Q: The target is a CR-type domain-containing protein from the Terrabacteria group, possibly just one domain of it: MMLHKCAFCQGTGKVRRSFKHGFSTCQVCSGRGMNYVEEPAVTCVFCGGTGIQPNAYPYALLTCSVCSGKGVVTLKEPSILCPDCSGAGRTVDGRLYCLTCKGKGRVESKESGVKV

The starting design is an antibody Fv: VH: EVQLVESGAEVKKPGASVKVSCKASGYTFDGYAMHWVRQAPGQRLEWMGWIIIYNDLTKYSQKFQDRVTITRDTSASTAYMELSSLRSEDTAIYYCARFPVYMADDPDEDPEPYTIYWGQGTLVTVSS VL: QSALTQPASVSGSPGQSITISCTGTSSDIGGGNYVSWFQQHPGKAPKLMLYDVSKRPSGVSSRFSGSKSGNTASLTISGLQAEDEADYYCSSKGFNNDWVFGGGTKLTVL

In silico complex, binder last:
């Protein structure tokens, strides 16, 4: 377990909810600005590390469904490219995360059932 | 009303850097995102990246990610775009654009907060 | 960087209606209602004509209307006037919140 800067709030511990409302405590890090993540951690390919859900709402900030807003995911080695998304972490139409790799873009070799 | 005023035109040599400023007024600066878009002569609009003002979160287009840096100074209500390692093909007009980050709560709500406003553009010329 | 497809040019006579198409994918136009249209006169910054597919900002004539079906958005200008002669760009939110532009359409008023 290592501390990583919370991507969703950019380490501030606060999020702005709208142009009309002020700030609230970041729900991802509970205001700490940092999240514990089990190593090894890699950048979330589904959101590109922003912690923001792609293609879901107008710029209203929703947490990424793959990394839960942390911007990083645990990915143990050895791993291979996901055979279904070829590393993209998303479906062909680009709207949903790939279920085979759970949006990570890679599958762990010993647990995936995929033969190399 | 809402205004985005960019810095003046620049002439640069290949290999140099340029930093364009975009001063915002007439709205709550940290409630929005700022995008940077360029347009080479006779060419289409080309997105370069954005910054969410309140938390400094940035995202860059893949084409520019190695050379572009977008920043802001909230106390000055100013966003900046810096492009390094300039080439002649970087000759273009560079625009800032205010972008809404939030949904309207009411469909009959004033449209101004959801309106995209553009700066006047900054011509950057890269020549020997 | 992804691009939306627009016709290179359209033309019409004063008083007619014209429609400009903008075709993308399920990852951009088909993914939501974040289509905007911009008018650009020579030497000027783009001006927002429509946002969220069909909504007009204050001061934009009701002659400008928009729609979307599937992966294609459309801008319609009715009662065409000489001052409508300009370049028109569509844009959409892309995957991962990128901003995706069309190639532009030159409107000529004959």
């Amino acid at each position: 377990m290592m501390l990583h800067k919370c991507a969703f709030c950019q380490g501030t511990g606060k999020v702005r909810r709208s142009f009309k409302h002020g700030f609230s405590t970041c729900q991802v890090c509970s205001g700490r600005g940092m999240n514990y993540v089990e190593e090894p951690a890699v950048t979330c390919v589904f959101c590109g590390g922003t912690g923001i859900q792609p293609n879901a709402y107008p710029y209203a900030l929703l947490t990424c469904s793959v990394c839960s807003g942390k911007g990083v995911v645990t990915l143990k080695e050895p791993s291979i490219l996901c055979p279904d998304c070829s590393g993209a972490g998303r479906t062909v139409d680009g709207r949903l995360y790939c279920l085979t790799c759970k949006g990570k873009g890679r599958v762990e070799s010993k647990e995936s059932g995929v033969k190399v | 009303e809402v205004q985005l005023v960019e810095s003046g035109a620049e002439v640069k040599k290949p290999g140099a850097s340029v930093k364009v400023s975009c001063k915002a007024s007439g709205y709550t600066f940290d409630g929005y995102a700022m995008h940077w878009v360029r347009q080479a002569p006779g060419q289409r609009l080309e997105w370069m990246g954005w910054i969410i003002i309140y938390n400094d979160l940035t995202k860059y287009s893949q084409k520019f990610q190695d050379r572009v840096t977008i920043t802001r100074d909230t106390s000055a209500s100013t966003a900046y775009m810096e492009l390094s390692s300039l080439r002649s093909e970087d000759t273009a007009i560079y625009y800032c654009a205010r972008f809404p980050v939030y949904m309207a709560d009411d469909p009959d709500e004033d449209p101004e907060p959801y309106t995209i406003y553009w700066g006047q553009g900054t011509l950057v010329t890269v020549s020997s | 960087q992804s691009a939306l497809t627009q016709p290179a040019s359209v033309s019409g006579s004063p008083g007619q209606s014209i429609t400009i198409s903008c075709t993308g994918t399920s990852s951009d136009i088909g993914g939501g209602n974040y289509v905007s249209w911009f008018q650009q006169h020579p030497g000027k910054a783009p001006k927002l004509m429509l946002y969220d597919v069909s909504k007009r900002p204050s001061g934009v004539s009701s002659r400008f209307s928009g729609s979307k079906s599937g992966n294609t958005a459309s801008l319609t200008i009715s009662g065409l006037q000489a001052e409508d002669e300009a370049d028109y760009y569509c844009s959409s939110k892309g995957f991962n919140n990128d901003w995706v532009f069309g190639g532009g359409t030159k409107l000529t008023v004959l």

How does it sit?

A: All structures and binding outcomes here are computed, not measured. Numbering is sequential along each chain; HC and LC mark the antibody's heavy and light chains, and unmarked residues are the target's. The heavy chain covers the stretch from Val15 to Phe23, where HC Asp30 forms a salt bridge with Arg16. Both chains meet the short helix from Tyr57 to Tyr59, and LC Phe95 lies against Phe46, Pro54 and Arg90.

Q: What happens with HC Tyr54 to Asp and HC Val101 to Leu?

A: Predicted affinity is much lower, and the mutant has no reliable pose. HC Tyr54 normally rests on Val15, Arg16 and Phe23, a surface that small, charged aspartate would cover poorly. Leucine may also crowd the space HC Val101 fills beside Tyr59 and Leu61. Either mutation could be responsible.

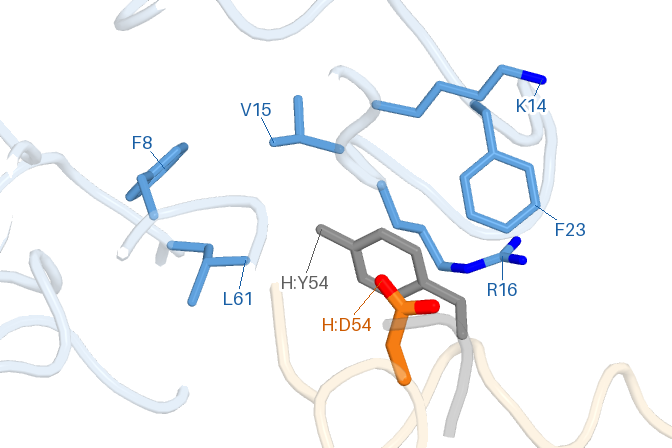
HC Tyr54 to Asp near Val15, Arg16 and Phe23, with the old side chain gray, the new one orange and target residues blue. Only one of the repeated predictions is pictured each time, with dashes for its possible hydrogen bonds; a bond that most other predictions lack is treated as absent in the text.

Q: And HC Tyr102 to Arg with LC Gly94 to Asn?

A: This is a poorer predicted binder, with an uncertain placement. HC Tyr102 lies along Arg17, Ser18 and Phe19 and hydrogen-bonds to the Arg16 backbone, so arginine might be repelled there. LC Gly94 only grazes Asn55, though replacing it could strain its loop.

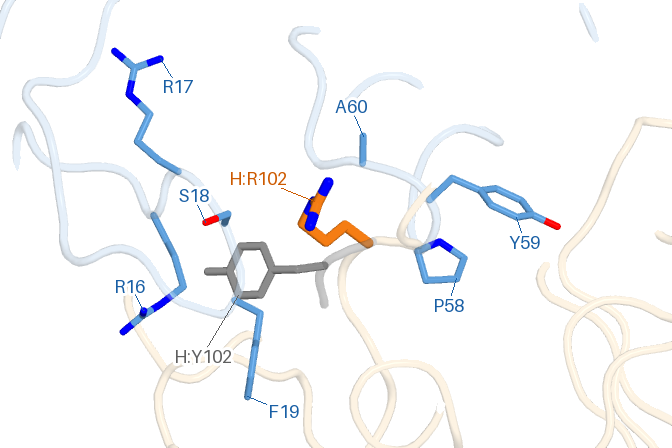
HC Tyr102 to Arg, with Arg16, Arg17, Ser18 and Phe19.

Q: What about HC Asp30 to Tyr, HC Leu57 to Ser and LC Ser27 to Asp?

A: The mutant is expected to be a far weaker binder. No clear pose emerges, but each mutation has a plausible cost. Tyrosine cannot keep the Arg16 salt bridge, serine lacks leucine's bulk against Gln10, Thr50 and Ile52, and aspartate brings negative charge to where LC Ser27 bonds with the backbone of Asp93.

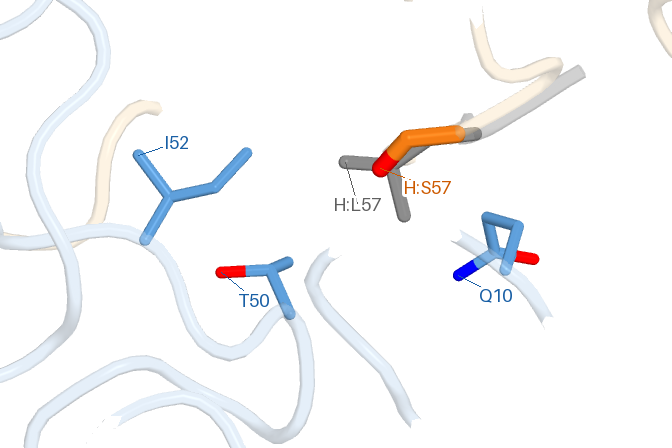
HC Leu57 to Ser beside Gln10, Thr50 and Ile52.

Q: How does LC Asn96 to His fare?

A: Predicted affinity is higher, and this becomes the current lead. Where asparagine leans on Pro54, histidine hydrogen-bonds to the backbone of Val45 and Phe46 and touches Cys47. Its polar ring may reach that backbone more easily. HC Tyr114 and LC Asp52 also gain contact with Tyr59.

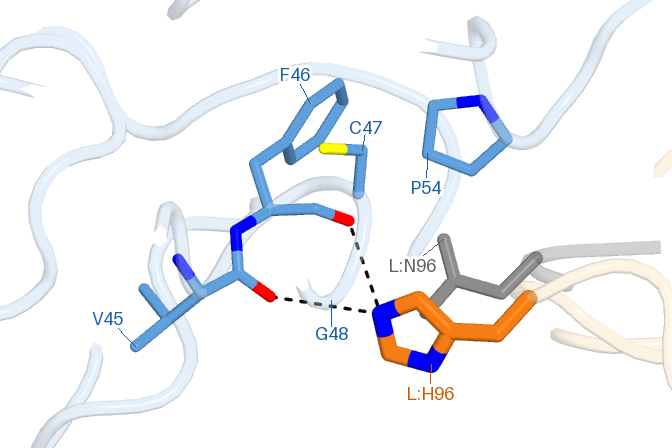
LC Asn96 to His, with Val45, Phe46, Cys47 and Pro54.

Q: What does HC Gly31 to Phe do to the current lead?

A: It makes a much poorer predicted binder. Glycine only brushes Arg16 and Phe19, whereas the ring presses on Arg16, Gly22 and Phe23. However, HC Tyr114 and LC Asp52 lose Tyr59, suggesting that the bulk shifts the antibody.

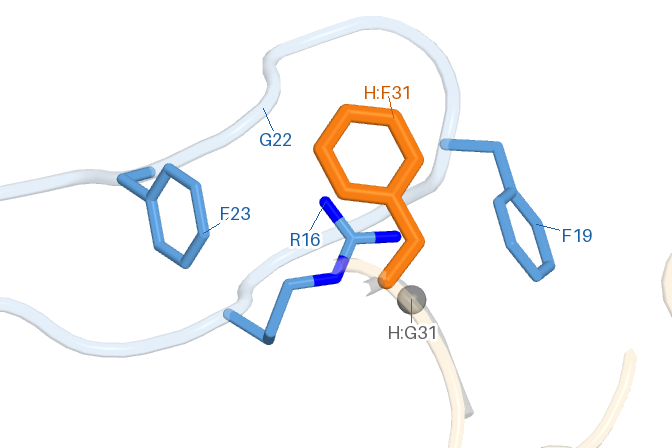
HC Gly31 to Phe among Arg16, Phe19, Gly22 and Phe23.

Q: And HC Asn55 to Ile?

A: Predicted affinity drops sharply, and no dependable pose remains. The asparagine sits against Gln10, and a branched, nonpolar side chain may suit that polar neighbor poorly.

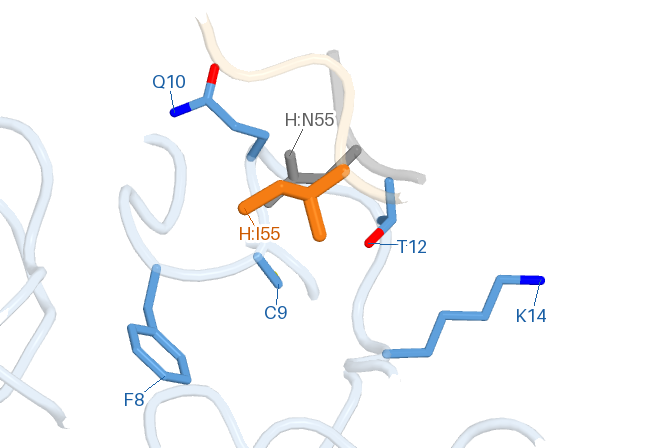
HC Asn55 to Ile, overlaid on the earlier pose near Phe8, Cys9 and Gln10.

Q: What about HC Tyr54 to Phe?

A: It is expected to be a much weaker binder. The ring still meets Val15, Arg16 and Phe23, but LC Tyr34 loses Pro58, and LC His96 loses Val45 and Cys47. The local contacts don't explain why removing a hydroxyl costs so much.

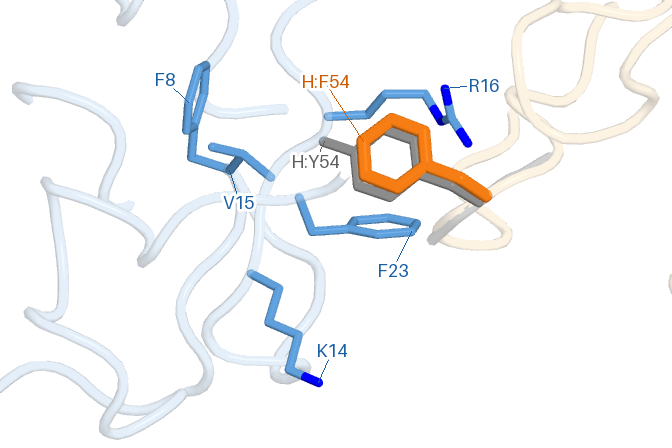
HC Tyr54 to Phe against Val15, Arg16 and Phe23.

Q: What comes of LC Phe95 to Glu?

A: Predicted affinity is far lower, with no trustworthy pose. In the current lead, the ring nestles among Phe46, Pro54, Arg90, Gly94 and Arg95. Glutamate could in principle pair with the arginines, but this patch seems to favor a broad nonpolar face.

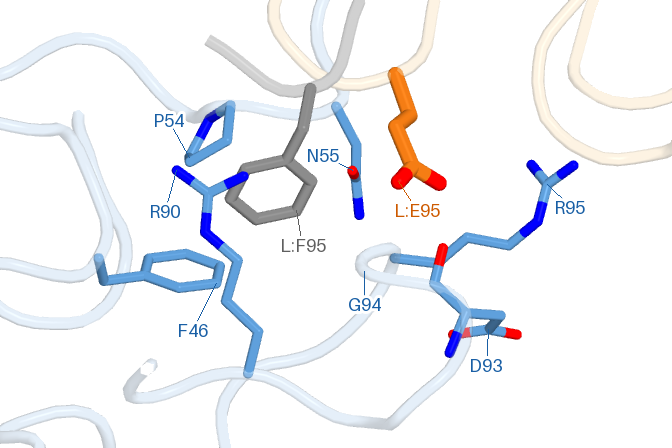
LC Phe95 to Glu, with Phe46, Pro54, Arg90 and Arg95.

Q: And LC Gly32 to Tyr?

A: The mutant is a far poorer predicted binder. Glycine has no lasting target contact, and tyrosine reaches Asn55. Meanwhile LC Ser26 loses its packing on Asp93, and HC Tyr114 and LC Asp52 lose interactions with Tyr59. The ring may displace the surrounding loops.

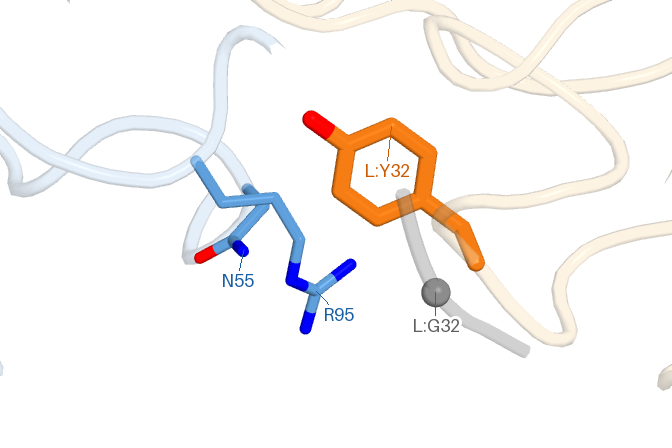
LC Gly32 to Tyr near Asn55 and Arg95.

Q: How do LC Tyr51 to Leu and LC Phe95 to Asn fare together?

A: Predicted affinity is much lower, and the placement is unresolved. LC Tyr51 is a framework residue that just skims Tyr59. Losing the LC Phe95 ring from Phe46 and Pro54 is the likelier cause, given the glutamate result, though this pair cannot establish that.

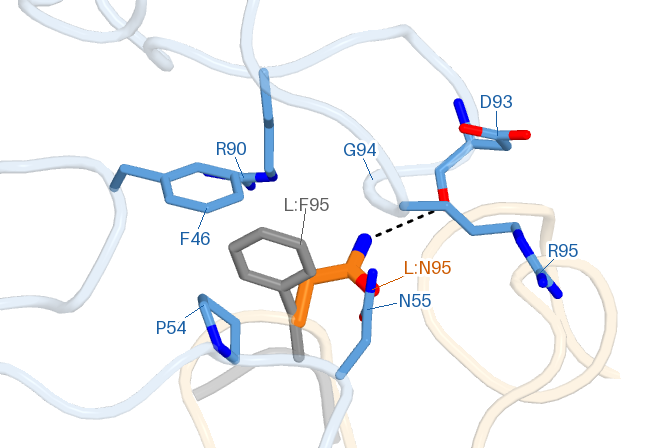
LC Phe95 to Asn, with Phe46, Pro54 and Arg90.

Q: What about HC Tyr102 to Ala with LC Asp52 to Leu?

A: A far weaker binder is expected, again without a settled pose. Alanine removes a ring that rests on Phe19, and leucine cannot reproduce the hydrogen bond from LC Asp52 to Tyr59. Both losses may matter.

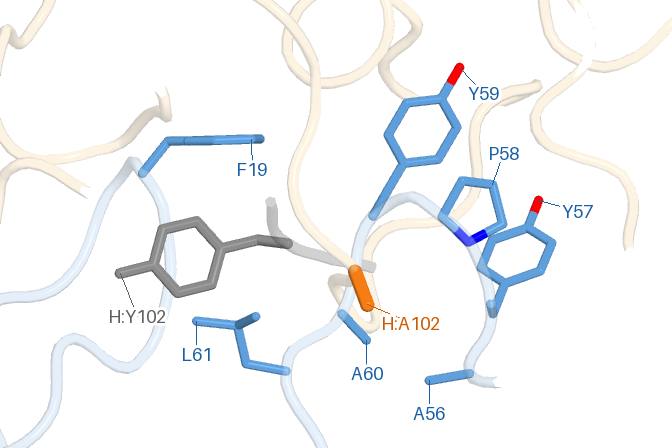
HC Tyr102 to Ala, overlaid on the earlier pose near Phe19, Tyr59 and Leu61.

Q: And HC Gly31 to Ala, LC Ser26 to Asn and LC Lys93 to Arg?

A: This is a better predicted binder and becomes the current lead. HC Ala31 settles against Arg16 and Phe19, perhaps filling a gap too small for phenylalanine. LC Asn26 touches Arg95 in place of serine's bond to the Asp93 backbone. LC Arg93 lies on Tyr57 and Tyr59, whereas lysine only grazes Pro58. Some other contacts with Pro58 and Tyr59 disappear, and no one mutation can take the credit.

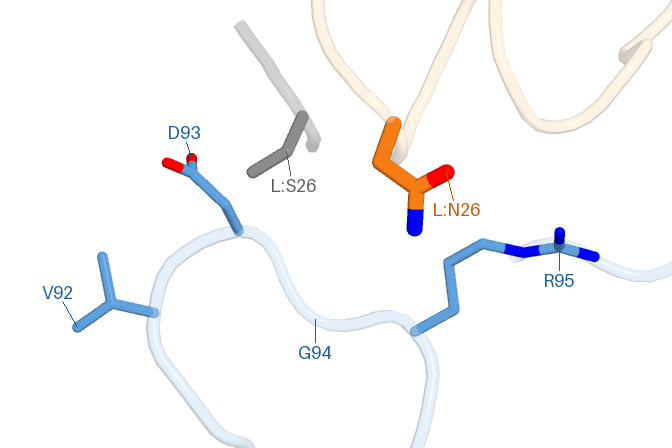
LC Ser26 to Asn beside Asp93, Gly94 and Arg95.

Q: What follows from HC Glu109 to Asp with LC Arg93 to Gly?

A: Predicted affinity is higher, so both mutations carry into the current lead. Neither new residue holds a steady contact: the HC Glu109 salt bridge with Lys20 goes, as does the LC Arg93 packing on Tyr57 and Tyr59. HC Tyr102 also leaves Arg16, Phe19 and Leu61. In exchange, HC Phe99 and LC Tyr34 meet Pro58, and HC Val101 meets Leu61. The shorter side chains may let the loops reseat around the helix.

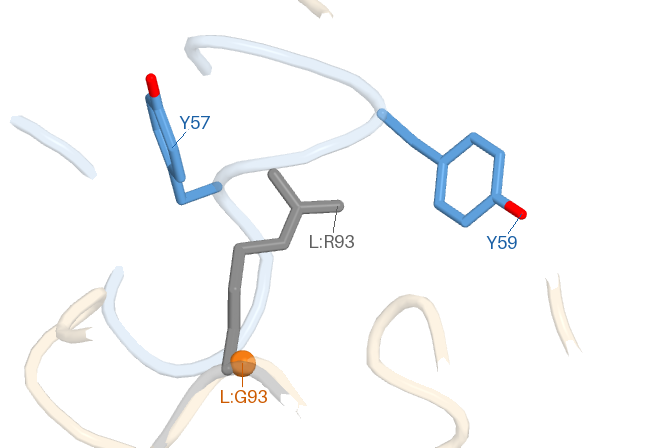
LC Arg93 to Gly, with Tyr57 and Tyr59.

Q: How about HC Tyr114 to Asp?

A: It is a poorer predicted binder. Tyrosine rests on Phe19, while aspartate finds no stable partner. HC Pro113 also loses Phe19, and LC Asp52 loses its hydrogen bond to Tyr59. New heavy-chain contacts with Leu61 and Leu62 apparently fail to compensate.

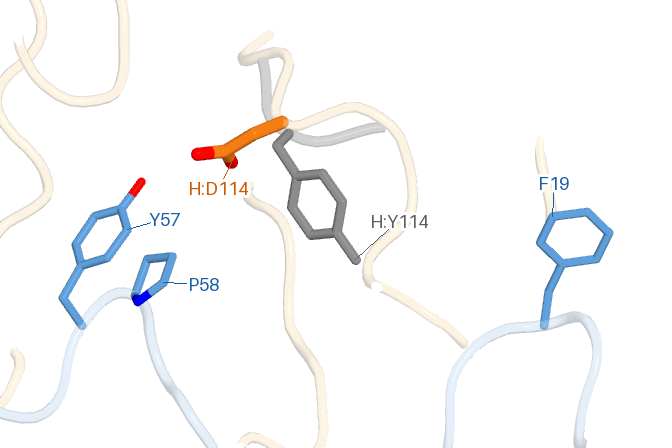
HC Tyr114 to Asp near Phe19, Tyr57 and Pro58.

Q: And HC Asp30 to Tyr, HC Ile52 to Asn and LC Asp52 to Glu?

A: Predicted affinity falls steeply, leaving no convincing pose. The Arg16 salt bridge is again removed, a polar group replaces isoleucine at the edge of Tyr57 and Leu61, and the longer glutamate may misalign the bond to Tyr59. Their effects cannot be separated.

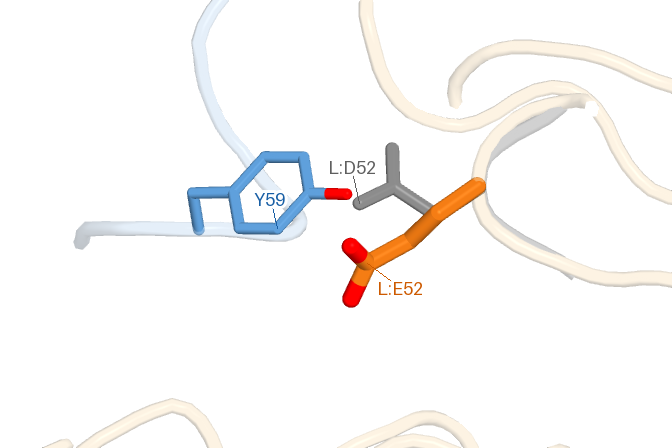
LC Asp52 to Glu, overlaid on the earlier pose beside Tyr59.

Q: What about HC Ala31 to Asp, LC Phe95 to Trp and LC Asn97 to Phe?

A: The mutant is expected to be a much weaker binder. HC Asp31 gains a salt bridge with Arg16, but HC Asp30 loses its own. Tryptophan keeps the phenylalanine's contacts and adds a bond to the Phe46 backbone. LC Phe97 touches Ile52 and Tyr59 but gives up asparagine's hydrogen bonds to the backbone of Gln53, Asn55, Ala56 and Tyr57. That loss is a plausible cause, though it is not isolated.

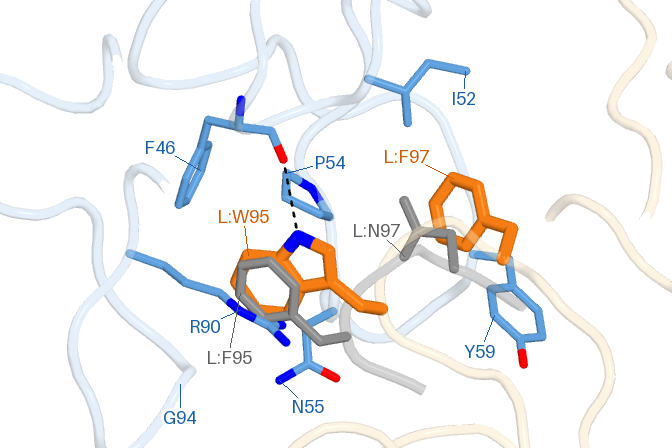
LC Phe95 to Trp and LC Asn97 to Phe, with Phe46, Ile52, Pro54, Asn55 and Tyr59.

Q: Which design is best overall?

A: The current lead is a far better predicted binder than the start, with a confidently modelled interface. It carries HC Ala31, HC Asp109, LC Asn26, LC Gly93 and LC His96: VH: EVQLVESGAEVKKPGASVKVSCKASGYTFDAYAMHWVRQAPGQRLEWMGWIIIYNDLTKYSQKFQDRVTITRDTSASTAYMELSSLRSEDTAIYYCARFPVYMADDPDDDPEPYTIYWGQGTLVTVSS VL: QSALTQPASVSGSPGQSITISCTGTNSDIGGGNYVSWFQQHPGKAPKLMLYDVSKRPSGVSSRFSGSKSGNTASLTISGLQAEDEADYYCSSGGFHNDWVFGGGTKLTVL

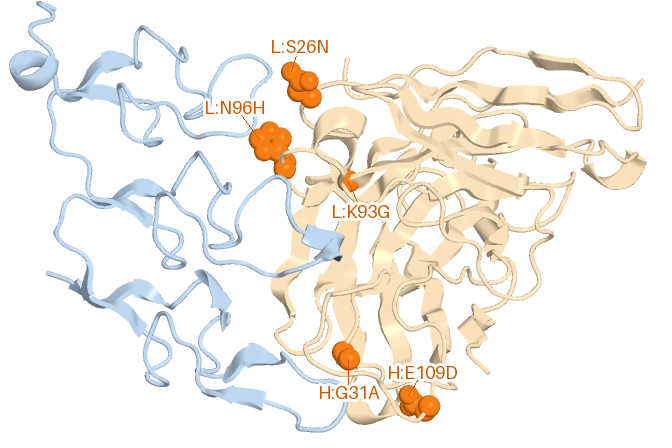
The final complex, with the target pale blue, the binder pale orange and side chains that differ from the start as orange spheres.

Q: What does this target want from a binder?

A: Around Arg16 and Phe19, the predictions favor an acid at HC position 30, a small side chain at HC 31, and tyrosines at HC 54 and 114. In the final model, HC Met103 also covers this stretch, and HC Asp108 pairs with Lys20. Near Gln10, they favor polar HC Asn55 beside nonpolar HC Leu57.

Around Pro58 and Tyr59, the favored arrangement has rings from HC Phe99, HC Tyr102 and LC Tyr34, plus a hydrogen bond from LC Asp52. Nearby, aromatic LC Phe95 covers Phe46 and Pro54, and the LC Asn97 amide bonds to exposed backbone. Histidine is preferred to asparagine at LC 96, although its direct contacts do not persist in the final model. Several of these preferences rest only on contacts or combined mutations.

The predictions disfavor large rings at HC 31 and LC 32, acids in place of the rings at LC 95 and HC 114, and even the loss of the HC Tyr54 hydroxyl. A new local contact often comes at the expense of others across the interface.